A binder for this site faced an awkward chemical problem: the surface was crowded with aspartates and glutamates, which are costly to strip of water without supplying polar partners, yet valines and an isoleucine lay among them. The target was a TIGR04219 family outer membrane beta-barrel protein from Cellvibrio, and the binder was a nanobody. Every binding outcome described here came from a model, and none of the structures or outcomes was measured.

The target sequence was: MKLLSPLVTRSLGAMSLIIASHASADTIFGIYAGAGSWQSEYSGSAGDPSASMDELGFDKNNNTFYYVALEHPIPLIPNIKLQQNDISSRQTGTLTSDFILNNESFGPGSIATDFDLSYTDAVLYYEILDNWLNLDLGITVRKYSGELQARADARTDTVDVDVTLPLGYARFQFDLPLTGFSAGVEANIIKYKDNSVSDYSAKISYMFDSALDLGLEVGYKTASIKIDEDDVITDIRLKGPYAAAIFHF

The starting nanobody was: EVQLVESGGGLVEAGGSLRLSCVASGLTFSDYGMAWFRQVPGQEREFVSHITTAGIFKYYADSVKGRFTISRDNAKNAMYLQMNELKPDDTAVYYCAAAPKSRENSKLPENYKFWGQGTQVTVSS

Predicted complex (target, then binder):
Amino acid sequence: MKLLSPLVTRSLGAMSLIIASHASADTIFGIYAGAGSWQSEYSGSAGDPSASMDELGFDKNNNTFYYVALEHPIPLIPNIKLQQNDISSRQTGTLTSDFILNNESFGPGSIATDFDLSYTDAVLYYEILDNWLNLDLGITVRKYSGELQARADARTDTVDVDVTLPLGYARFQFDLPLTGFSAGVEANIIKYKDNSVSDYSAKISYMFDSALDLGLEVGYKTASIKIDEDDVITDIRLKGPYAAAIFHF
Amino acid sequence: EVQLVESGGGLVEAGGSLRLSCVASGLTFSDYGMAWFRQVPGQEREFVSHITTAGIFKYYADSVKGRFTISRDNAKNAMYLQMNELKPDDTAVYYCAAAPKSRENSKLPENYKFWGQGTQVTVSS
């Protein structure tokens, strides 16, 4: 788990503890929590001169995520979802040509890399439609706090990532009546100059009808990180299936 | 005319903290990578830290990693250096430098087009 700010984490914990004592029957408060794993496959490249993600040794990796969301009936105050995504990997690869992540040149041969692009999202959204069709629109405030590092022999090239981005947020979900099944899509996107960050998911979920509203969700996520900043260039894509457990109170 | 003006330097005891500021004028700040260099009299300028045009990537000299934090506010045309756990070896004149977006090595002073006048940082033991 990546903790970007103890104050933010404590605030998130405090809000999570404000729980309505009974069912949220579309009227008072809805608290949702989820946790899951995303098996992502890396593609694309980093550096200039570049190295492909394959050359750097990146393949498939399991990324953990979890969230808590509070939905409420107050019309002027948005709903909030707080989500942590742990996206990090340490790999060893073989370069076939020159590679520069930022300042150090690495020639052909063995190379070790660490990518930590973990992030915390605070999603502020309004329910535009809230019936058998659900449409949520809002803004995601995403904080990255990690690093990109390449090492070979005595050479090390490290670039720290510490940025907060506003992304547009949308979620569309179709609830199949009387079945407990739902299907939907969710997206976050931002473009700024030559940089873009986006993620999209498509999912199917089922909520069991029990004393504890437990559910399962499976889906497919795609993430794209395209950065062109001075002497640092990345064009990294992740895609793959995910599964999550969902709790509703 | 392009101007970079540093501020926030001063005298501080070892283990203390300082925050340097660099305010830029006469350029489109968001199109420039920014850096801090420092110089002790009689020595060459030493790379301290660099931040990319949108602030997404940051990098540091090994001697300051973990103690210094670079940041920028493109709305205010300003760059900052938060210096914590200061050591006597950090005593130097600190310079703000700017370069247009490029693929050049950011640790080399010759790759920076604009420079500030410097601010003195003195760390007493």

Residues are numbered sequentially along each chain, not by an antibody scheme. The binder's CDR2 loop lay against the target's strands, while CDR3 reached the loops bearing Asp48, Asn103 and Asp230. Each trial modified the best design so far, called the template.

The first trial changed lysine 101 to leucine and lysine 107 to arginine, both in CDR3, and was predicted to be deleterious. Lys101 had formed salt bridges with the target's Asp194 and Asp228, and Lys107 with its Glu104. The variant could not be placed reliably. Leucine cannot pair with an acid, making it the likelier culprit, though neither substitution was tested alone.

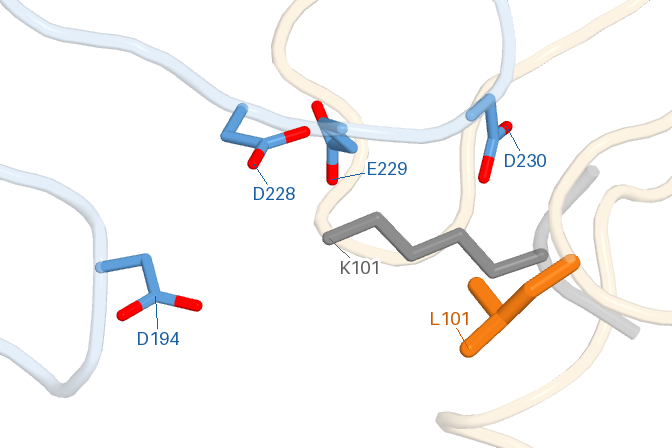
Lysine 101 to leucine near the target's Asp194 and Asp228, with the old side chain gray, the new one orange and target residues blue. In every panel, a dashed line is a polar contact in that particular model; the description keeps to bonds found in a majority of the models.

Changing alanine 54 to lysine in CDR2 and asparagine 105 to leucine in CDR3 was also predicted to be deleterious. Ala54 had rested on the target's Tyr192 and hydrogen-bonded through its backbone to Glu229, while Asn105 lay against the target's Asn103. No dependable pose emerged, and either crowding at 54 or lost polarity at 105 could have been responsible.

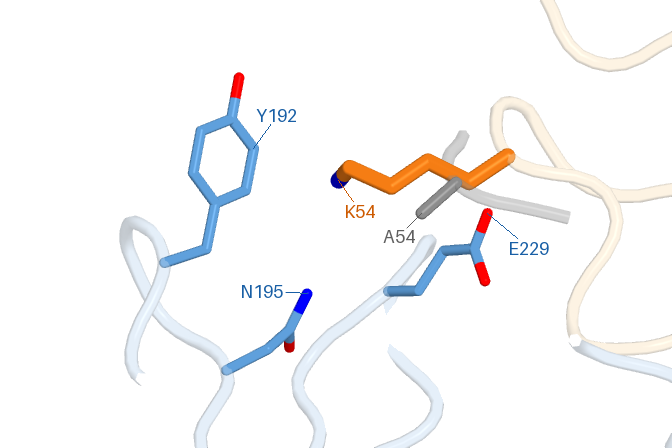
Alanine 54 to lysine, with the target's Tyr192, Asn195 and Glu229.

For glycine 55 to leucine, the prediction was deleterious. This CDR2 glycine had only grazed the target's Asp162, Val163 and Glu229, so lost contacts hardly explained the variant's uncertain placement. Glycine permits backbone angles that other residues resist, and the loop may have needed them.

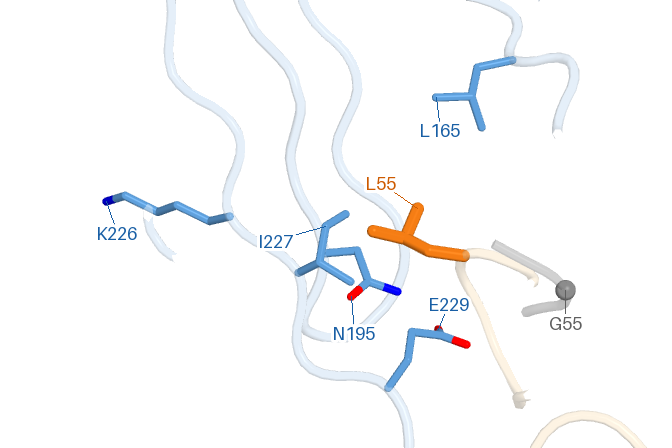
Glycine 55 to leucine, overlaid on the template's pose near the target's Leu165, Asn195 and Ile227.

Serine 106 to glycine, in CDR3, was predicted to be deleterious. The serine had hydrogen-bonded to the target's Asn103 through both backbone and side chain. Removing its hydroxyl and loosening the loop plausibly explained why the model found no settled pose.

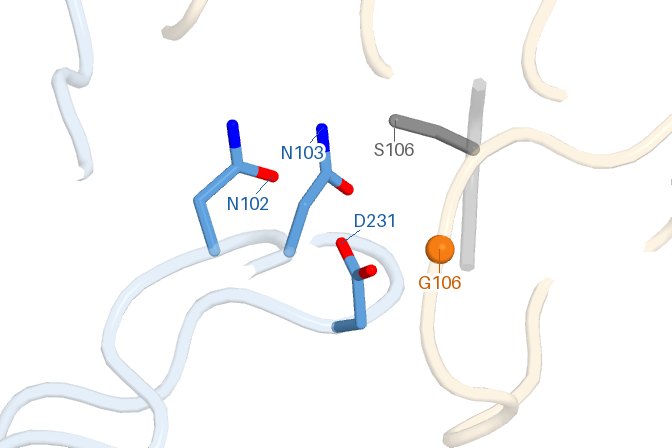
Serine 106 to glycine, with the target's Asn102, Asn103 and Asp231.

Lysine 101 to arginine was predicted to be beneficial, and this variant became the template. Arginine kept the salt bridges to the target's Asp194 and Asp228 and the hydrogen bond to the Asp228 backbone, but now packed against Asp230, as did the binder's Thr53. Its broad guanidinium group probably suited the clustered acids. The gain came despite the binder's Ser30 and His50 losing hydrogen bonds to Lys193 and Asp230, respectively.

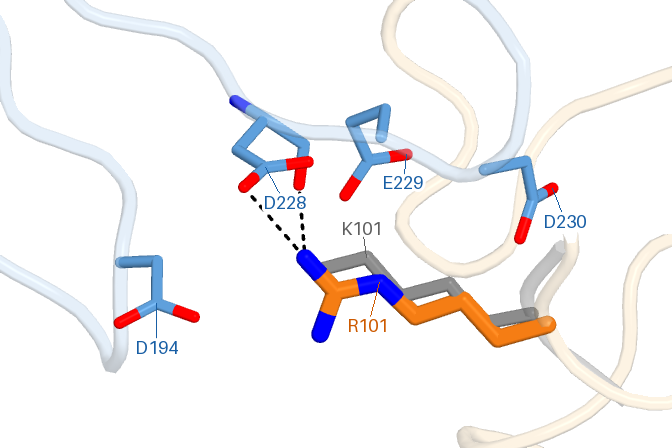
Lysine 101 to arginine among the target's Asp194, Asp228, Glu229 and Asp230.

The next trial combined isoleucine 56 to tyrosine with asparagine 105 to aspartate and was predicted to be strongly deleterious. Ile56, in CDR2, had sat against the target's Val163, Ile227 and Glu229, and Asn105 had hydrogen-bonded to the backbone of its Asn103. With the variant's position unresolved, this trial could not separate added bulk from added negative charge.

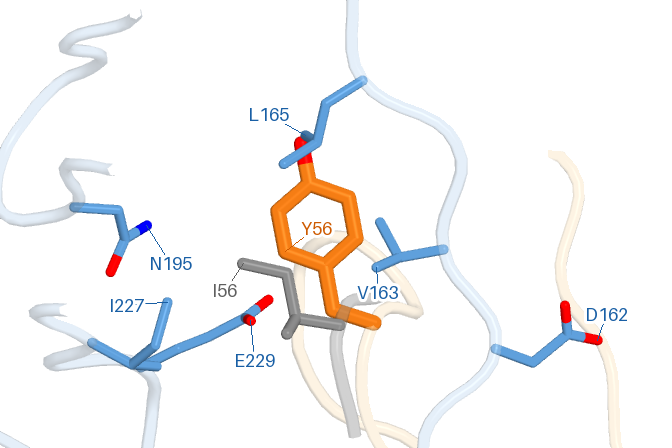
Isoleucine 56 to tyrosine, with the target's Asp162, Val163, Ile227 and Glu229.

Alone, isoleucine 56 to tyrosine was predicted to be deleterious, though less severely. Again there was no trustworthy pose. In this template, the larger ring may not have settled easily where isoleucine had met the target's Val163 and Ile227.

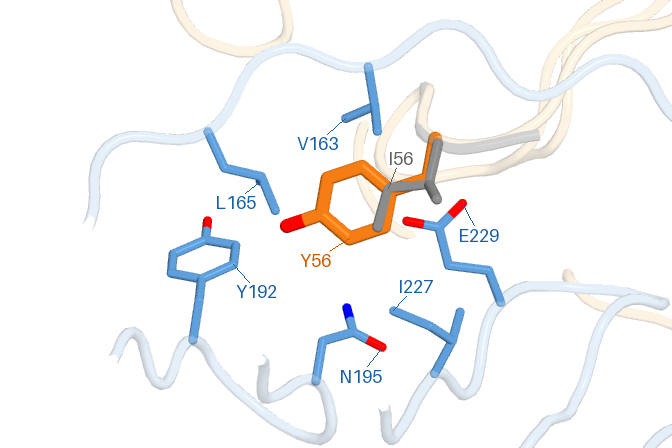
Isoleucine 56 to tyrosine, with the target's Val163, Tyr192 and Ile227.

A strongly deleterious prediction followed for threonine 53 to arginine with lysine 107 to tyrosine. Thr53, in CDR2, had hydrogen-bonded to the target's Glu229 through backbone and side chain, and Lys107 had paired with the target's Glu104. The model could not position the variant with confidence. Arginine may have been too long for the threonine's place, while tyrosine removed a charge.

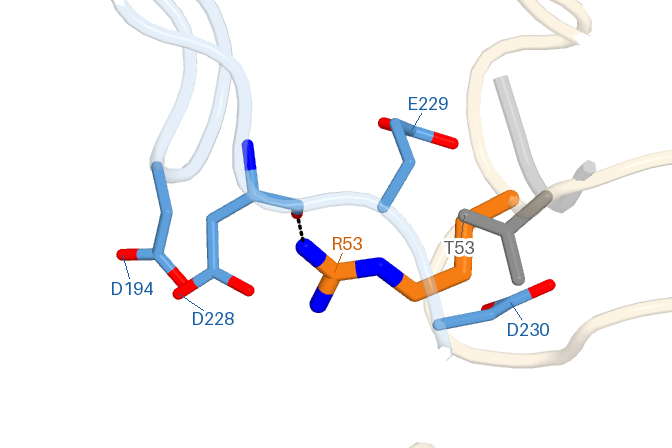
Threonine 53 to arginine beside the target's Asp228, Glu229 and Asp230.

Histidine 50 to lysine, at the start of CDR2, was predicted to be strongly deleterious. In the template, His50 only brushed the target's Asp230 and Asp231. A positive charge might have seemed apt there, yet no reliable pose resulted, and those faint contacts did not explain why.

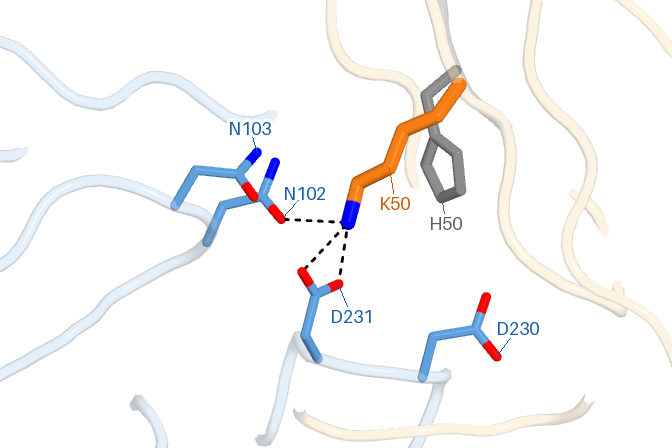
Histidine 50 to lysine near the target's Asp230 and Asp231.

Together, tyrosine 59 to phenylalanine and arginine 103 to lysine were predicted to be deleterious. Tyr59, in CDR2, had leaned on the target's Thr158, while Arg103, in CDR3, had bridged Asp48 and Asp228 and hydrogen-bonded to the Asp230 backbone. The variant's placement was doubtful. Lysine may have been unable to span those partners, but the missing hydroxyl at 59 could also have mattered.

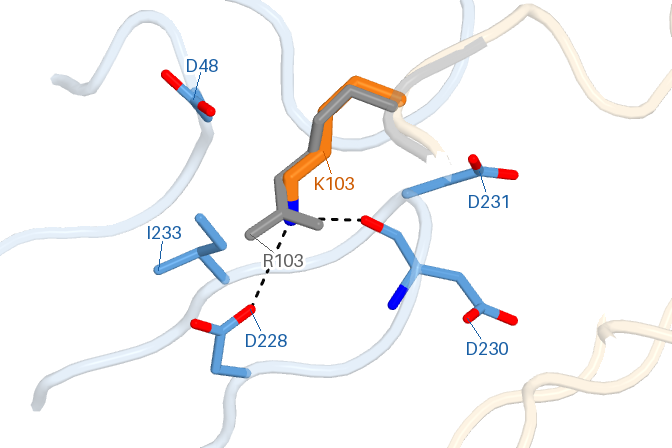
Arginine 103 to lysine, with the target's Asp48, Asp228 and Asp230.

Phenylalanine 57 to isoleucine with tyrosine 59 to arginine was predicted to be strongly deleterious. Phe57, in CDR2, had covered the target's Val159, Val161, Ile227 and Val232, the main nonpolar patch. No convincing pose remained. Isoleucine probably filled that patch less well, although the arginine replacing Tyr59 beside the target's Thr158 may have contributed.

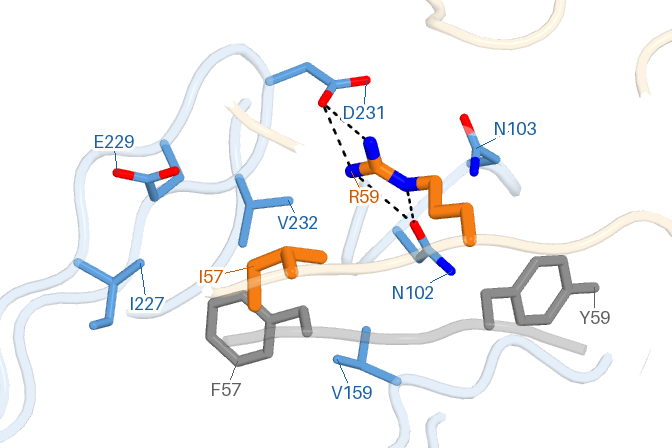
Phenylalanine 57 to isoleucine and tyrosine 59 to arginine, with the target's Asn102, Val159, Ile227 and Val232.

The prediction for alanine 54 to leucine with asparagine 105 to histidine was deleterious. Ala54's backbone had bonded to the target's Glu229, and Asn105 to the backbone of the target's Asn103. Larger side chains may have disturbed either bond, but the model offered no firm arrangement to check.

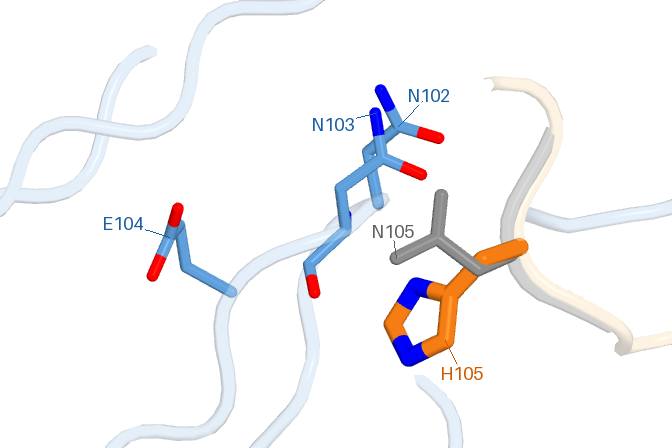
Asparagine 105 to histidine beside the target's Asn102, Asn103 and Glu104.

Glycine 55 to alanine was predicted to be strongly deleterious. The glycine had scarcely met the target's Asp162 and Glu229, yet a single methyl group left the pose uncertain. Taken with the leucine result, this suggested a requirement of the loop's own shape.

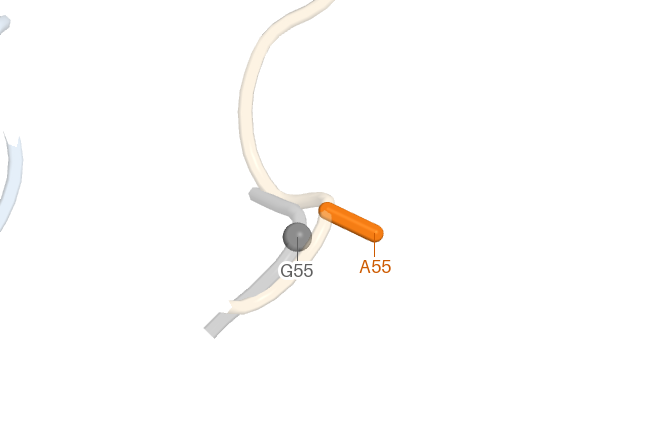
Glycine 55 to alanine, with no target residue near enough to be drawn.

By itself, asparagine 105 to aspartate was predicted to be strongly deleterious, with no secure pose. Aspartate has asparagine's shape but lacks the amide that can donate a hydrogen bond to the target's Asn103 backbone, and it brings negative charge to an acidic surface. It could thus have accounted for much of the earlier loss alongside Tyr56.

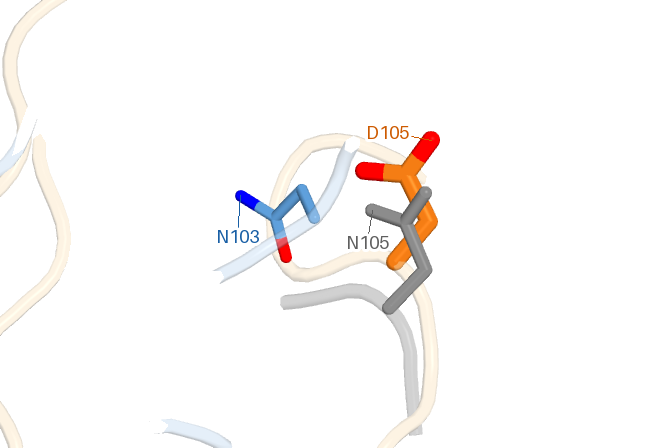
Asparagine 105 to aspartate beside the target's Asn103.

Histidine 50 to aspartate likewise drew a strongly deleterious prediction and could not be placed. Repulsion from the target's nearby Asp230 and Asp231 was conceivable, but lysine had fared badly too. More likely, the histidine helped support the binder's loops in a way neither charged residue could.

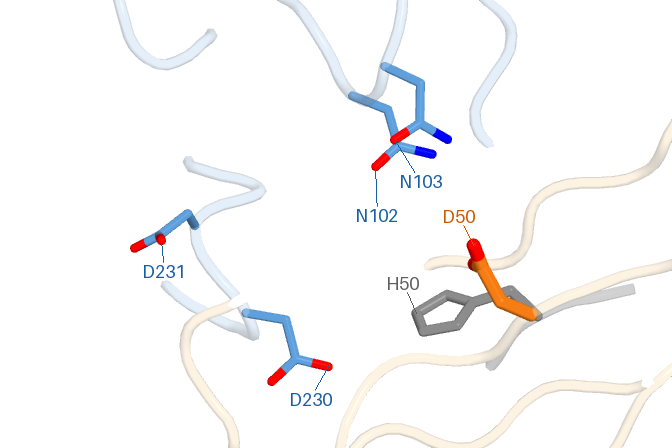
Histidine 50 to aspartate near the target's Asp230 and Asp231.

Tyrosine 59 to threonine was predicted to be strongly beneficial, giving a new template. Where tyrosine had leaned on the target's Thr158, threonine hydrogen-bonded to Asn102. The binder's Ile56 also gained a backbone-to-backbone hydrogen bond with Asp162, although Lys107 lost its salt bridge to the target's Glu104. The smaller polar residue may have let CDR2 settle closer to the target strand.

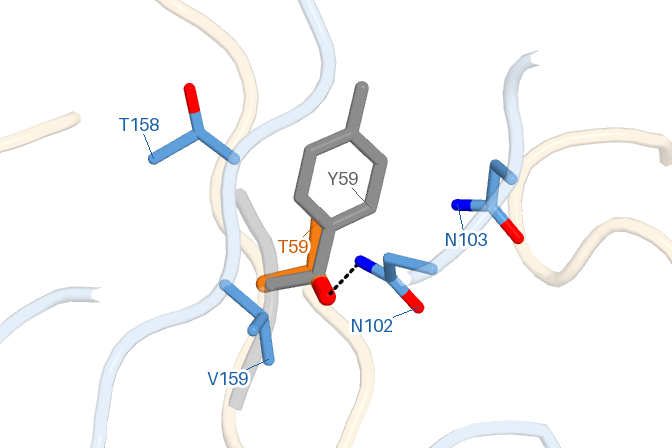
Tyrosine 59 to threonine, with the target's Asn102, Thr158 and Val159.

Isoleucine 56 to tyrosine with glutamate 104 to lysine was predicted to be beneficial, and both were carried forward. Tyr56 retained the isoleucine's packing and its bond to the target's Asp162, adding a backbone hydrogen bond to Glu229. The binder's residue 104, in CDR3, made little contact before or after, so any benefit from it probably came from charge reversal near an acidic surface. The binder's Arg101 traded its Asp194 salt bridge for one with Asp230, Thr53 gained a hydrogen bond to Asp230, and Arg103 replaced Ser102 in bonding to Asp231. Since Tyr56 had been unfavorable earlier, it may have depended on Thr59 or Lys104, or the lysine may have supplied the whole gain.

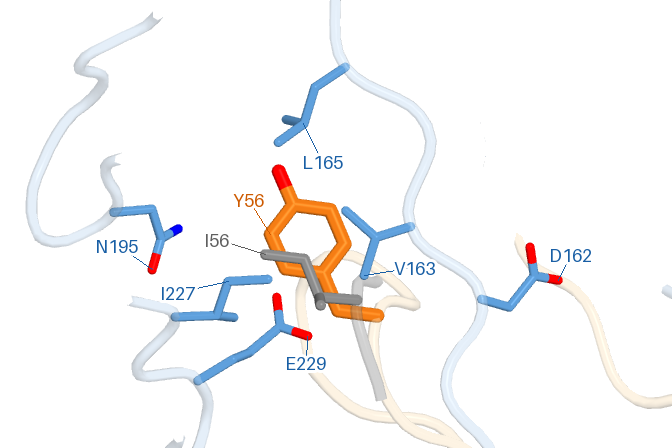
Isoleucine 56 to tyrosine, with the target's Asp162, Val163, Ile227 and Glu229.

That design was the best overall. Carrying Tyr56, Thr59, Arg101 and Lys104, it was predicted to be far better than the start, with a confidently modelled interface.

Its sequence was: EVQLVESGGGLVEAGGSLRLSCVASGLTFSDYGMAWFRQVPGQEREFVSHITTAGYFKTYADSVKGRFTISRDNAKNAMYLQMNELKPDDTAVYYCAAAPRSRKNSKLPENYKFWGQGTQVTVSS

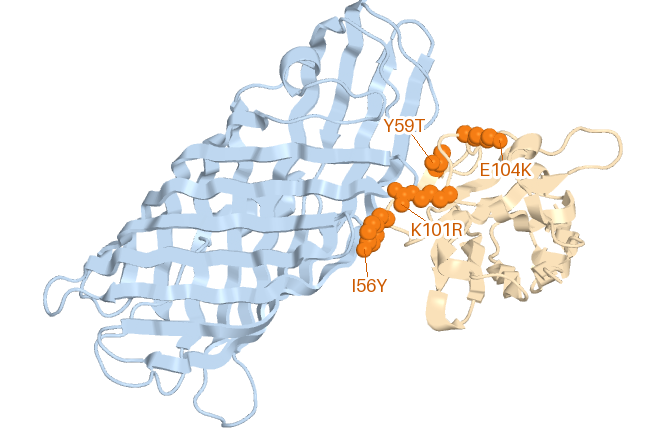
The final complex, with the target pale blue, the binder pale orange and the side chains differing from the start as orange spheres.

The predictions favored a binder that covered the nonpolar patch and met the surrounding acids with well-placed donors. In CDR2, that meant the aromatic Phe57 on the target's valines and Ile227, a packing residue at 56, and backbone pairing with the target strand, reinforced by Lys58's salt bridge to Asp162. Threonines at 52 and 53 served the target's Glu229, and a small hydroxyl residue at 59 served Asn102. In CDR3, the predictions favored arginines at 101 and 103 facing Asp228, Asp230 and Asp48, with neutral, polar Asn105 and Ser106 against the target's Asn103. They disfavored a side chain at 55, either charge at 50, an acid at 105 and loss of the hydroxyl at 106. Positive charge was no general remedy, and tyrosine at 56 was favored only in the company of Thr59 and Lys104.